The binder covers a patch of the bacterial ribosomal protein uL23 where the helix near the start of the chain, a short strand, the end of a second helix and the tail of the chain come together. Much of this surface is hydrophobic, with charged side chains and exposed backbone around it. The binder is a nanobody of 113 residues.

Target sequence: MDLDQVIIKPVITEKSTLIRDKQNKYVFIVDKKADKISIYKAIKNMFNVSPLKINVINVGGKLKRVRYKYGFTSSFKKAVITLKKGDKIAIFEGV

Starting nanobody: DVQLVESGGGLVQPGGSLRLSCAASESISYYALLAWYRQGPGEQRELVAVIFRSGYTNYADSVKGRFTISRDNAKNMVYLLMSNLRPEDTAVYYCNRNSGGPWGQGTQVTVSS

This is the structural model for those sequences.
């Protein structure tokens, strides 16, 4: 997998901002096929930091009922990136 | 390998404006992000602005409200519109899709009275 295609976008909410401020954790939406190794390399290459821990959360599509039909919502993958004390991803510091 | 070539730098007075351009040799529509970095004299290279494939943008605090990043996928171009320029914005500006390089020659921006 091309490392440029691993990270899709940051997750910026009140909840994710709190864990960033208190626990130095950063949340991204990543490609569904990305594994921890590719996520690690992408973060290191893009932001020049070495993550201490990467937690991956697969969020499956939900079955939804629309006008007597069923369909699935989009699925996606989250990555929660824990950085060591002193490391920051600067672009998030001014959000 | 893709080549990213920066241009549009120059000498401007404080309060002035410039638009930097970054021309890509291939389609940029699939890149997860594209970013502008800058390096002042004797300083480390710093992230200035980022645009994600999703359209999400963000900026360093020092330039927020004055700089705008955009991309034109049809022309394979990334832009940095800089307004209300200050002497501390003086630097070589680089376009890249990651912080690890490779880096181009960059484009010099000099803000001086």
């Amino acid at each position: 997998m091309d490392l440029d295609q691993v990270i899709i976008k940051p997750v910026i909410t009140e909840k994710s901002t709190l864990i960033r401020d208190k626990q130095n954790k950063y949340v991204f939406i990543v490609d569904k096929k990305a594994d921890k190794i590719s996520i690690y390399k992408a973060i290191k290459n893009m932001f020049n930091v070495s993550p201490l821990k990467i937690n991956v959360i697969n969020v499956g599509g939900k079955l939804k009922r629309v006008r007597y039909k069923y369909g699935f919502t989009s699925s996606f993958k989250k990555a929660v990136i824990t950085l060591k004390k002193g490391d920051k991803i600067a672009i998030f510091e001014g959000v | 390998d893709v080549q990213l070539v920066e241009s549009g730098g120059g000498l401007v007075q404080p309060g002035g404006s410039l638009r930097l351009s970054c021309a890509a040799s291939e389609s940029i529509s699939y890149y997860a992000l594209l970013a502008w970095y800058r390096q002042g004299p004797g300083e480390q290279r710093e992230l200035v602005a980022v645009i994600f494939r999703s359209g999400y943008t963000n900026y360093a605090d020092s330039v927020k409200g004055r700089f705008t990043i955009s991309r034109d996928n049809a022309k394979n171009m990334v832009y940095l519109l800089m307004s209300n320029l200050r002497p501390e914005d003086t630097a070589v500006y680089y376009c890249n899709r990651n912080s690890g390089g490779p880096w181009g020659q960059g484009t010099q921006v000099t803000v001086s009275s």

Residues are numbered sequentially along each chain, with no antibody numbering scheme. Nothing here rests on a binding measurement, and every structure and effect is a prediction.

At the start, the binder's CDR1 meets target Asp4, Met46 and Phe47. CDR2 lies over target Lys9, Pro10 and Ile12 and joins framework residue Leu47 in covering target Ile91. In CDR3, Arg97 forms salt bridges with target Asp2 and Asp4, while Ser99 hydrogen-bonds to the backbone of target Asn45 and Met46. Each design below makes one or two swaps in the parent sequence, meaning the best sequence so far, and is compared with it.

## Design 1: Tyr59 to Val

Once Tyr59 is swapped to Val in CDR2, the binder is predicted to be neither tighter nor weaker. The tyrosine only grazes target Ile91, and the much smaller valine does the same, so the ring appears to contribute little. The parent sequence stays as it is.

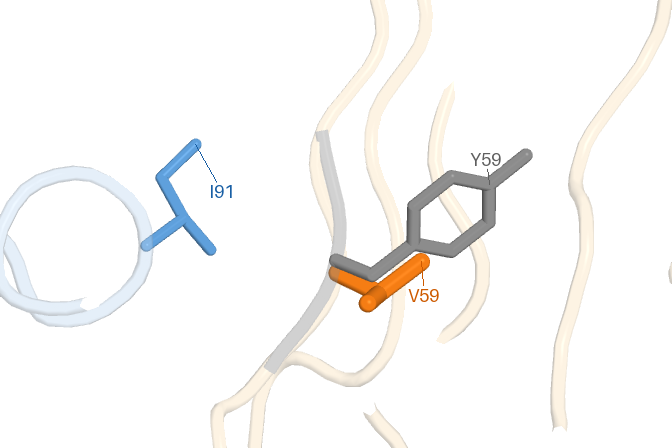
Tyr59 to Val beside target Ile91, with the old side chain in gray, the new one in orange and the target in blue. Each close-up shows one of several predicted models, with close polar atoms joined by dashes; only those that persist from model to model count as bonds in the text.

## Design 2: Phe52 to Tyr and Gly100 to Arg

With Phe52 to Tyr in CDR2 and Gly100 to Arg in CDR3, predicted binding goes down. In the parent, Phe52 rests on target Lys9 and Pro10, and Gly100 just brushes target Asn45. The variant cannot be placed reliably, so its contacts are unknown. An added hydroxyl could be awkward in a nonpolar contact, but this design alone cannot separate the swaps. Neither is kept.

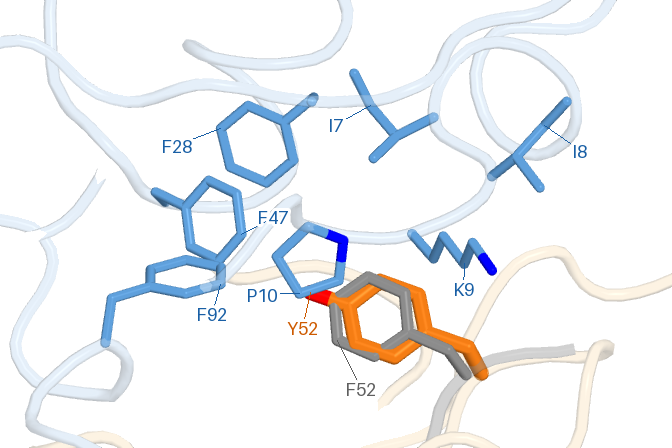
Phe52 to Tyr, with target residues including Ile8, Lys9, Pro10 and Phe47.

## Design 3: Tyr31 to His and Phe52 to Val

Swapping Tyr31 to His in CDR1 and Phe52 to Val in CDR2 likely makes the binder looser than the parent. Again the model finds no dependable pose. Tyr31 has only a glancing contact with target Asp4, whereas Phe52 offers a broad face to target Lys9 and Pro10 that valine would struggle to replace. That makes position 52 the more plausible cause, though it is not isolated. The parent is retained.

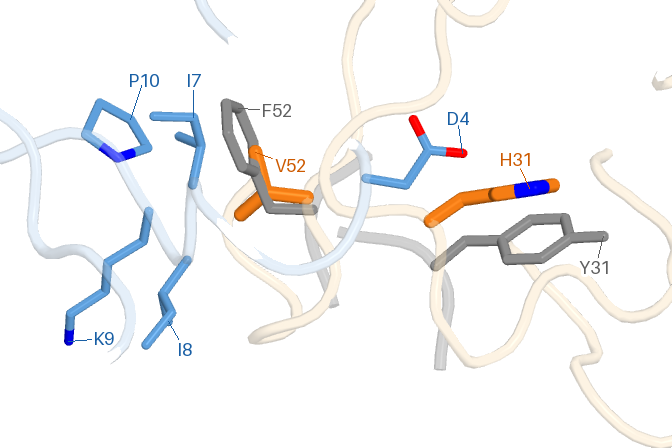
Phe52 to Val and Tyr31 to His, with target Asp4, Ile7, Ile8, Lys9 and Pro10.

## Design 4: Gly100 to Arg

The sequence containing only Gly100 to Arg is predicted to bind with about unchanged tightness. The arginine reaches target Asn48, while elsewhere binder Asn58 stops leaning on target Ile91. The swap is not kept, but it clarifies design 2: since Arg100 is tolerated alone, the loss there probably comes from Tyr52.

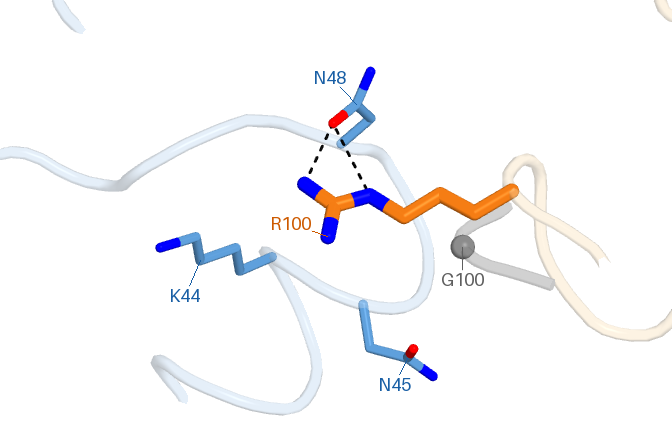
Gly100 to Arg beside target Lys44, Asn45 and Asn48.

## Design 5: Asn98 to Tyr

Once Asn98 in CDR3 becomes Tyr, the modelled binder is no tighter and no weaker. The asparagine lies against target Asn45; the tyrosine instead lies against Met46 and hydrogen-bonds to Asp4. Binder Ala32 also gains contact with target Met46, but binder Asn58 and Arg97 lose their packing against target Ile91 and Asp4, respectively. The gains and losses seem to cancel, and the parent stands.

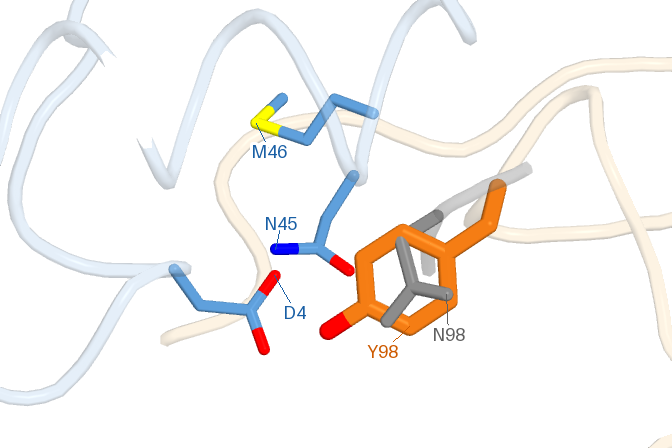
Asn98 to Tyr, with target Asp4, Asn45 and Met46.

## Design 6: Ser99 to Asp and Gly100 to Tyr

With Ser99 to Asp and Gly100 to Tyr together in CDR3, predicted binding goes up sharply. The pose shifts. Where Ser99 bonded to the backbone of target Asn45 and Met46, Asp99 sits against Phe47 and Ala90 and hydrogen-bonds to the Ala90 backbone. Tyr100 takes over a bond to the target Asn45 backbone and spreads across Met46, Phe47 and Asn48, a surface that glycine left uncovered.

Other loops adjust too. Binder Ala32 gives up its backbone bond with target Asp4 and meets Met46, Ser54 trades contact with target Lys9 for a bond to the Ile8 backbone, Tyr56 picks up Lys9, and Val50 slips off target Ile91. Better coverage of the helix end is a reasonable explanation, but the credit belongs to the pair. This becomes the parent sequence.

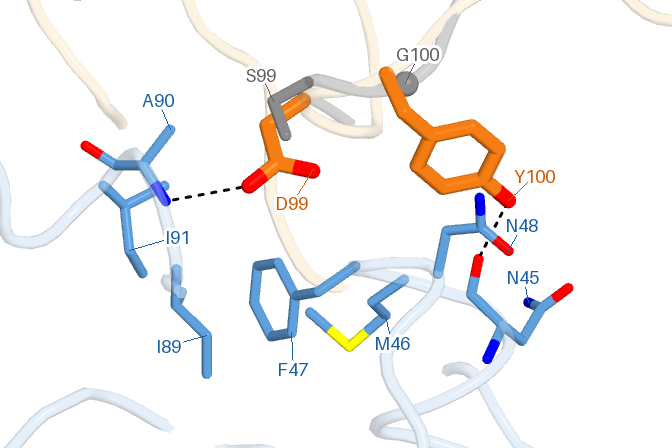
Ser99 to Asp and Gly100 to Tyr near target Asn45, Met46, Phe47, Asn48 and Ala90, with the old binder laid onto the new pose.

## Design 7: Tyr56 to Ser

Tyr56 to Ser in CDR2 likely leaves the binder looser than its parent. The tyrosine covers target Lys9 and Pro10, while serine keeps only Lys9. Aromatic rings stack well against proline, so uncovering Pro10 is the probable cost. Tyr56 stays.

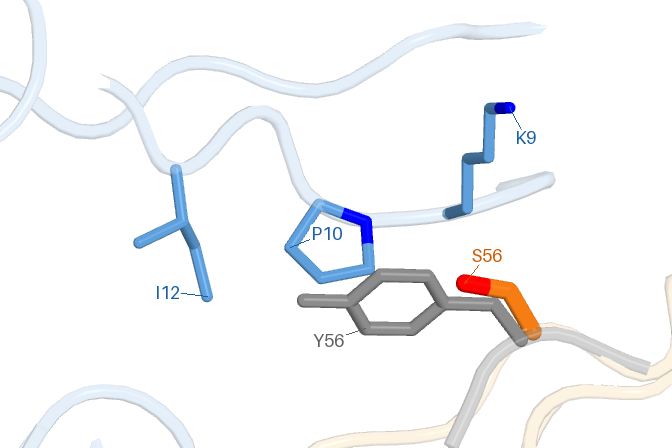
Tyr56 to Ser, with target Lys9, Pro10 and Ile12.

## Design 8: Asn98 to Asp

The sequence containing Asn98 to Asp is predicted to bind far more loosely. Asn98 makes only slight contact with target Met46 in this parent, and the variant has no trustworthy pose. Since neutral tyrosine was tolerated here in the earlier parent, charge is the likelier problem. A carboxylate would sit beside a nonpolar methionine, near both target Asp4 and the binder's own Asp99. The swap is dropped.

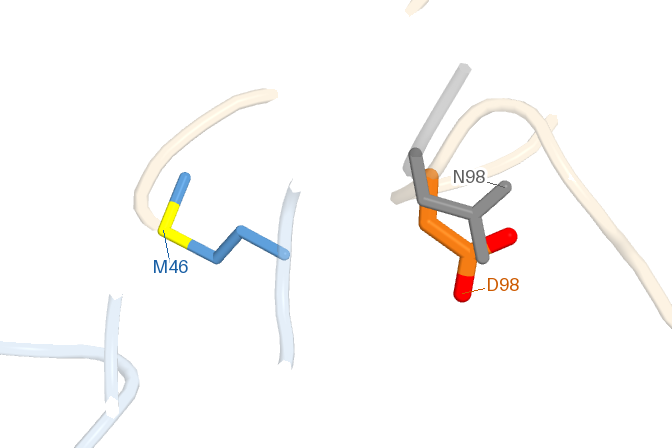
Asn98 to Asp beside target Met46.

## Design 9: Tyr59 to Phe

Once Tyr59 is changed to Phe, the binder is expected to hold about as well as before. The tyrosine skims target Val95, and the phenylalanine makes no consistent contact with the target. As in design 1, this position looks peripheral. The parent is unchanged.

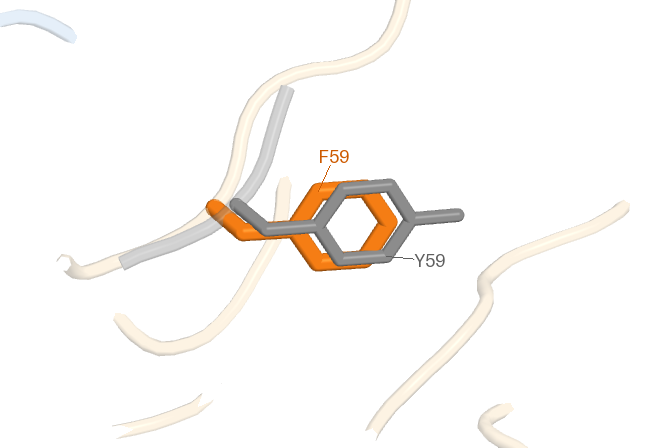
Tyr59 to Phe, with no target residue close enough to be drawn.

## Design 10: Ala32 to His and Ser54 to Phe

With Ala32 to His in CDR1 and Ser54 to Phe in CDR2, computed binding falls steeply. In the parent, Ala32 fits against target Asp4 and Met46, and Ser54 hydrogen-bonds to the backbone of target Ile8. Both swaps put a ring where a small residue lies close to the target, so crowding is plausible. With no reliable pose, either or both could be responsible, and neither is kept.

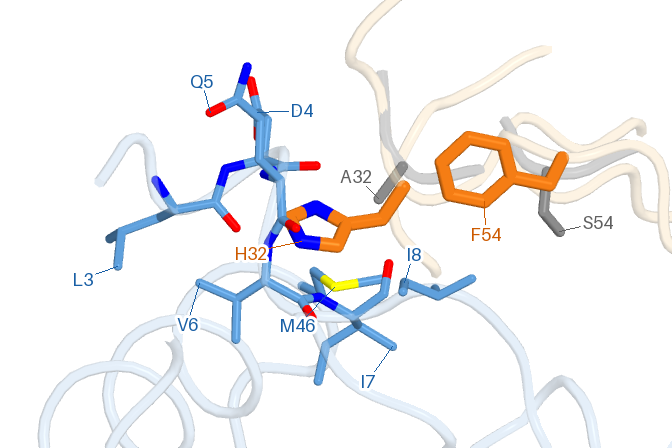
Ala32 to His and Ser54 to Phe, with target residues including Asp4, Gln5, Ile8 and Met46.

## Design 11: Arg53 to Glu and Tyr59 to Phe

Arg53 to Glu with Tyr59 to Phe, both in CDR2, likely makes the binder much looser than the parent. No convincing pose emerges. Phe59 alone made little difference in design 9, which points to position 53. Arg53 lies along target Gln5, next to Asp4, and reversing its charge probably turns an attraction into a repulsion. The parent is kept.

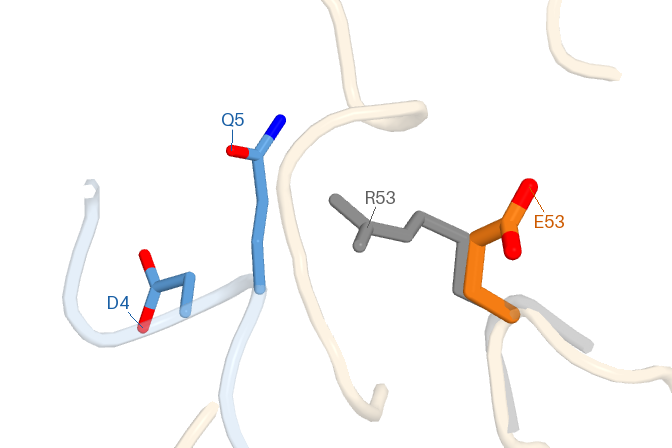
Arg53 to Glu beside target Asp4 and Gln5.

## Design 12: Tyr100 to Gln

The sequence containing Tyr100 to Gln binds far more loosely in the prediction. The tyrosine bonds to the target Asn45 backbone and covers Met46, Phe47 and Asn48, whereas the glutamine variant cannot be positioned with confidence. Glutamine can form hydrogen bonds but has no flat nonpolar face, which suggests that this parent depends on the ring. Tyr100 remains.

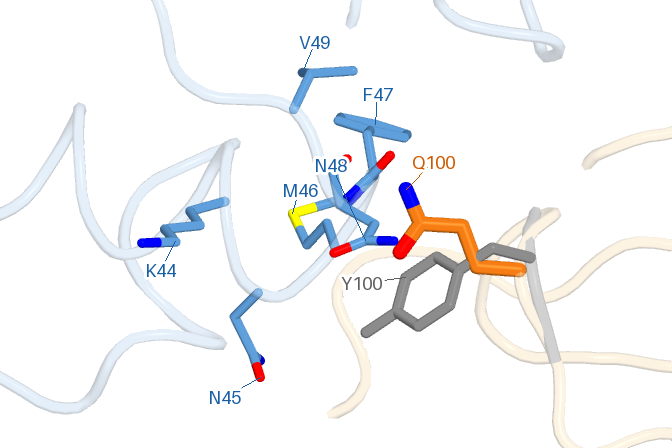
Tyr100 to Gln near target Asn45, Met46, Phe47 and Asn48, with the variant laid onto the earlier design's pose.

## Design 13: Tyr30 to Gly

Once Tyr30 in CDR1 is replaced by Gly, the binder is predicted to become tighter. Both residues make only marginal contact with target Asp4, so the contacts do not explain the gain. Glycine might let the loop settle more comfortably, but that is conjecture. Gly30 joins Asp99 and Tyr100 in the new parent sequence.

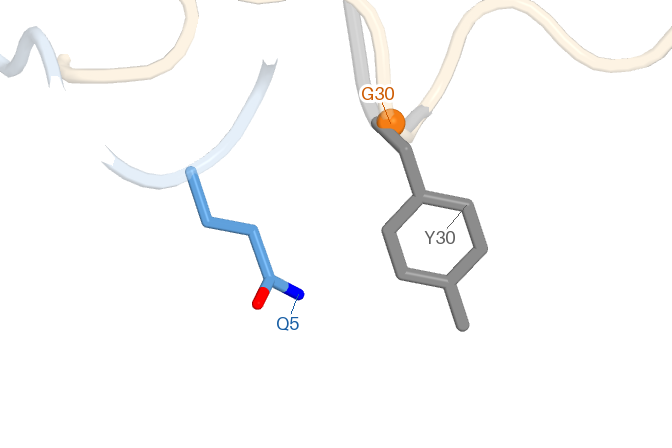
Tyr30 to Gly near target Gln5.

## Design 14: Asp99 to Phe

With Asp99 to Phe, predicted binding goes down a long way. The phenylalanine still touches target Phe47, reaches Asn48 and makes a backbone-to-backbone bond with Asn45, but it loses both the packing and the hydrogen bond at Ala90.

Several contacts revert to those of the starting design. Binder Ala32 bonds to the target Asp4 backbone and leaves Met46, Tyr56 moves from target Lys9 to Ile12, Asn58 bonds to the target Ile91 backbone, and Ser54 loses its bond to target Ile8. Asp99 therefore seems to help hold the arrangement reached in design 6, and it is retained.

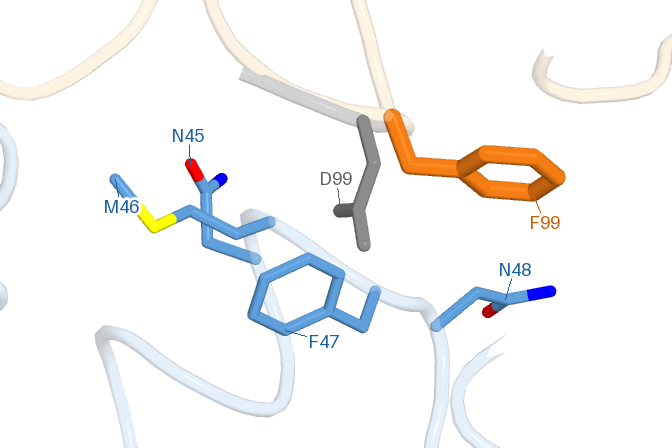
Asp99 to Phe near target Asn45, Met46, Phe47 and Asn48, with the old binder laid onto the new pose.

## Design 15: Tyr100 to Arg

Tyr100 to Arg likely makes the binder far looser than the parent. Arginine preserves the bond to the target Asn45 backbone and the contact with Asn48, but leaves Met46 and Phe47. That suggests the hydrophobic contact is what distinguishes tyrosine. It also fits design 4, where arginine replaced a glycine that had no such contact to lose. The swap is discarded.

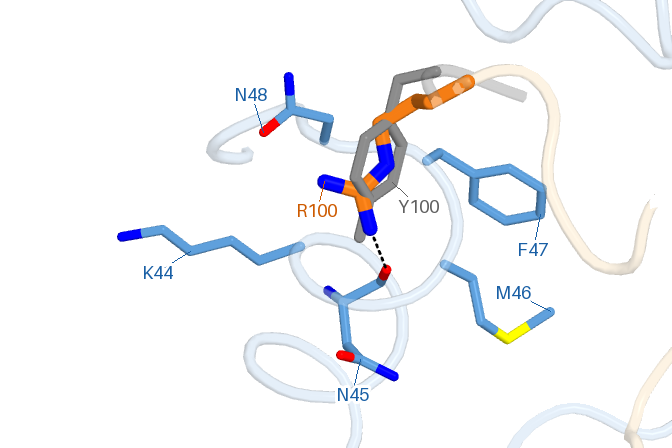
Tyr100 to Arg, with target Lys44, Asn45, Met46, Phe47 and Asn48.

## Design 16: Leu33 to Met

The sequence containing Leu33 to Met in CDR1 is predicted to bind much more tightly. Leucine touches target Met46 and Phe47; methionine keeps both and extends to Ile91. Its longer, unbranched side chain seems to bridge these hydrophobic residues better. Elsewhere, binder Asp61 meets target Val95, Asp99 adds a backbone-to-backbone bond with target Met46, and Tyr100 settles against target Asn45. Met33 is carried into the parent sequence.

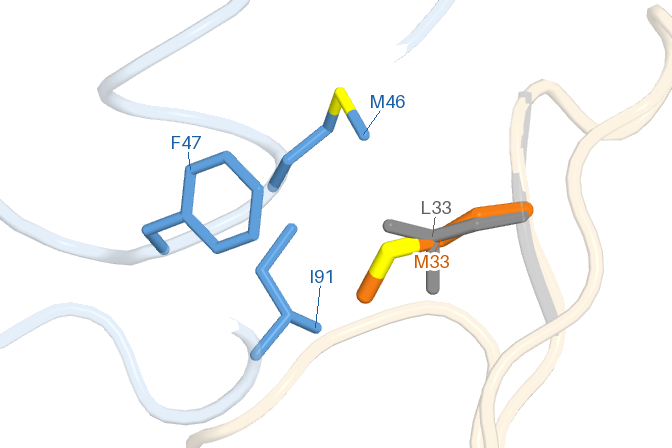
Leu33 to Met, with target Met46, Phe47 and Ile91.

## Design 17: Val50 to Tyr and Asn98 to Asp

Once Val50 to Tyr in CDR2 and Asn98 to Asp in CDR3 are introduced, the modelled binder becomes far weaker. Val50 touches target Ile91 in this parent, and Tyr50 keeps that contact while adding a bond to its backbone. Asp98, however, has less contact with target Met46 than Asn98 does. Binder Met33 also loses target Phe47, and Asp99 loses its backbone bond with target Met46. Design 8 makes Asp98 the main suspect, leaving the effect of Tyr50 unresolved. Neither swap is kept.

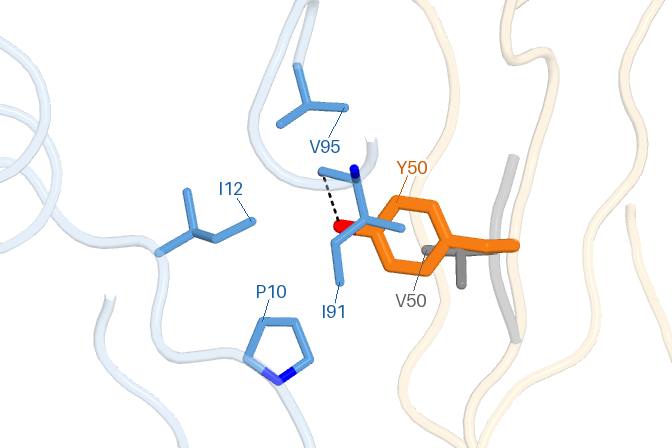
Val50 to Tyr, with target Pro10, Ile12, Ile91 and Val95.

## What this target asks of a binder

The best sequence overall is design 16, which carries Tyr30 to Gly, Leu33 to Met, Ser99 to Asp and Gly100 to Tyr. It is predicted to bind far better than the starting nanobody, with a confidently modelled interface.

Final nanobody: DVQLVESGGGLVQPGGSLRLSCAASESISGYAMLAWYRQGPGEQRELVAVIFRSGYTNYADSVKGRFTISRDNAKNMVYLLMSNLRPEDTAVYYCNRNDYGPWGQGTQVTVSS

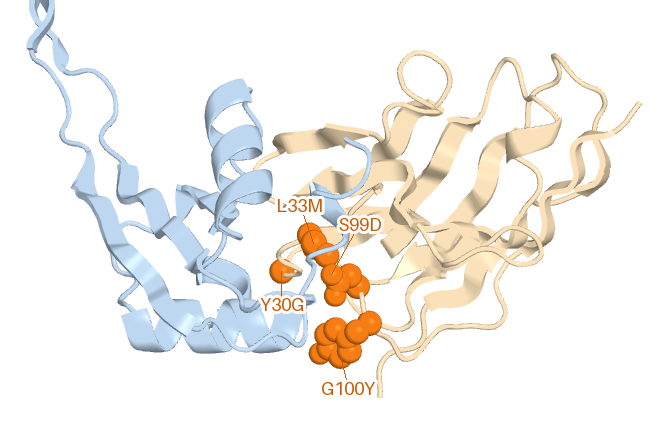
The whole final complex, with the target in pale blue, the binder in pale orange and the side chains that differ from the start as orange spheres.

Above all, the predictions favor covering the target's hydrophobic Met46, Phe47 and Ile91. A flexible methionine at binder position 33 spans them, while Leu47 and Val50 add contact with Ile91. In CDR3 they favor an aromatic tyrosine at 100 over the helix end, paired with aspartate at 99 bonding to the backbone of target Ala90.

Along the target's strand, they favor binder Phe52 and Tyr56 over Lys9 and Pro10. Near target Asp4, they favor positive charge, with binder Arg97 forming a salt bridge and Arg53 bonding to the backbone. Small residues at binder positions 32 and 54 appear to suit their close quarters, although these were only changed together. Glycine is favored at 30 for reasons the contacts do not show, and position 59 tolerates both substitutions tried.

The predictions argue against acidic residues at binder position 98 and probably 53, against Phe at 99, against Gln or Arg in place of Tyr100, and against shrinking Tyr56 to Ser. Phe52 is probably best left alone. Keeping or adding a hydrogen bond does not appear to make up for uncovering the target's hydrophobic center.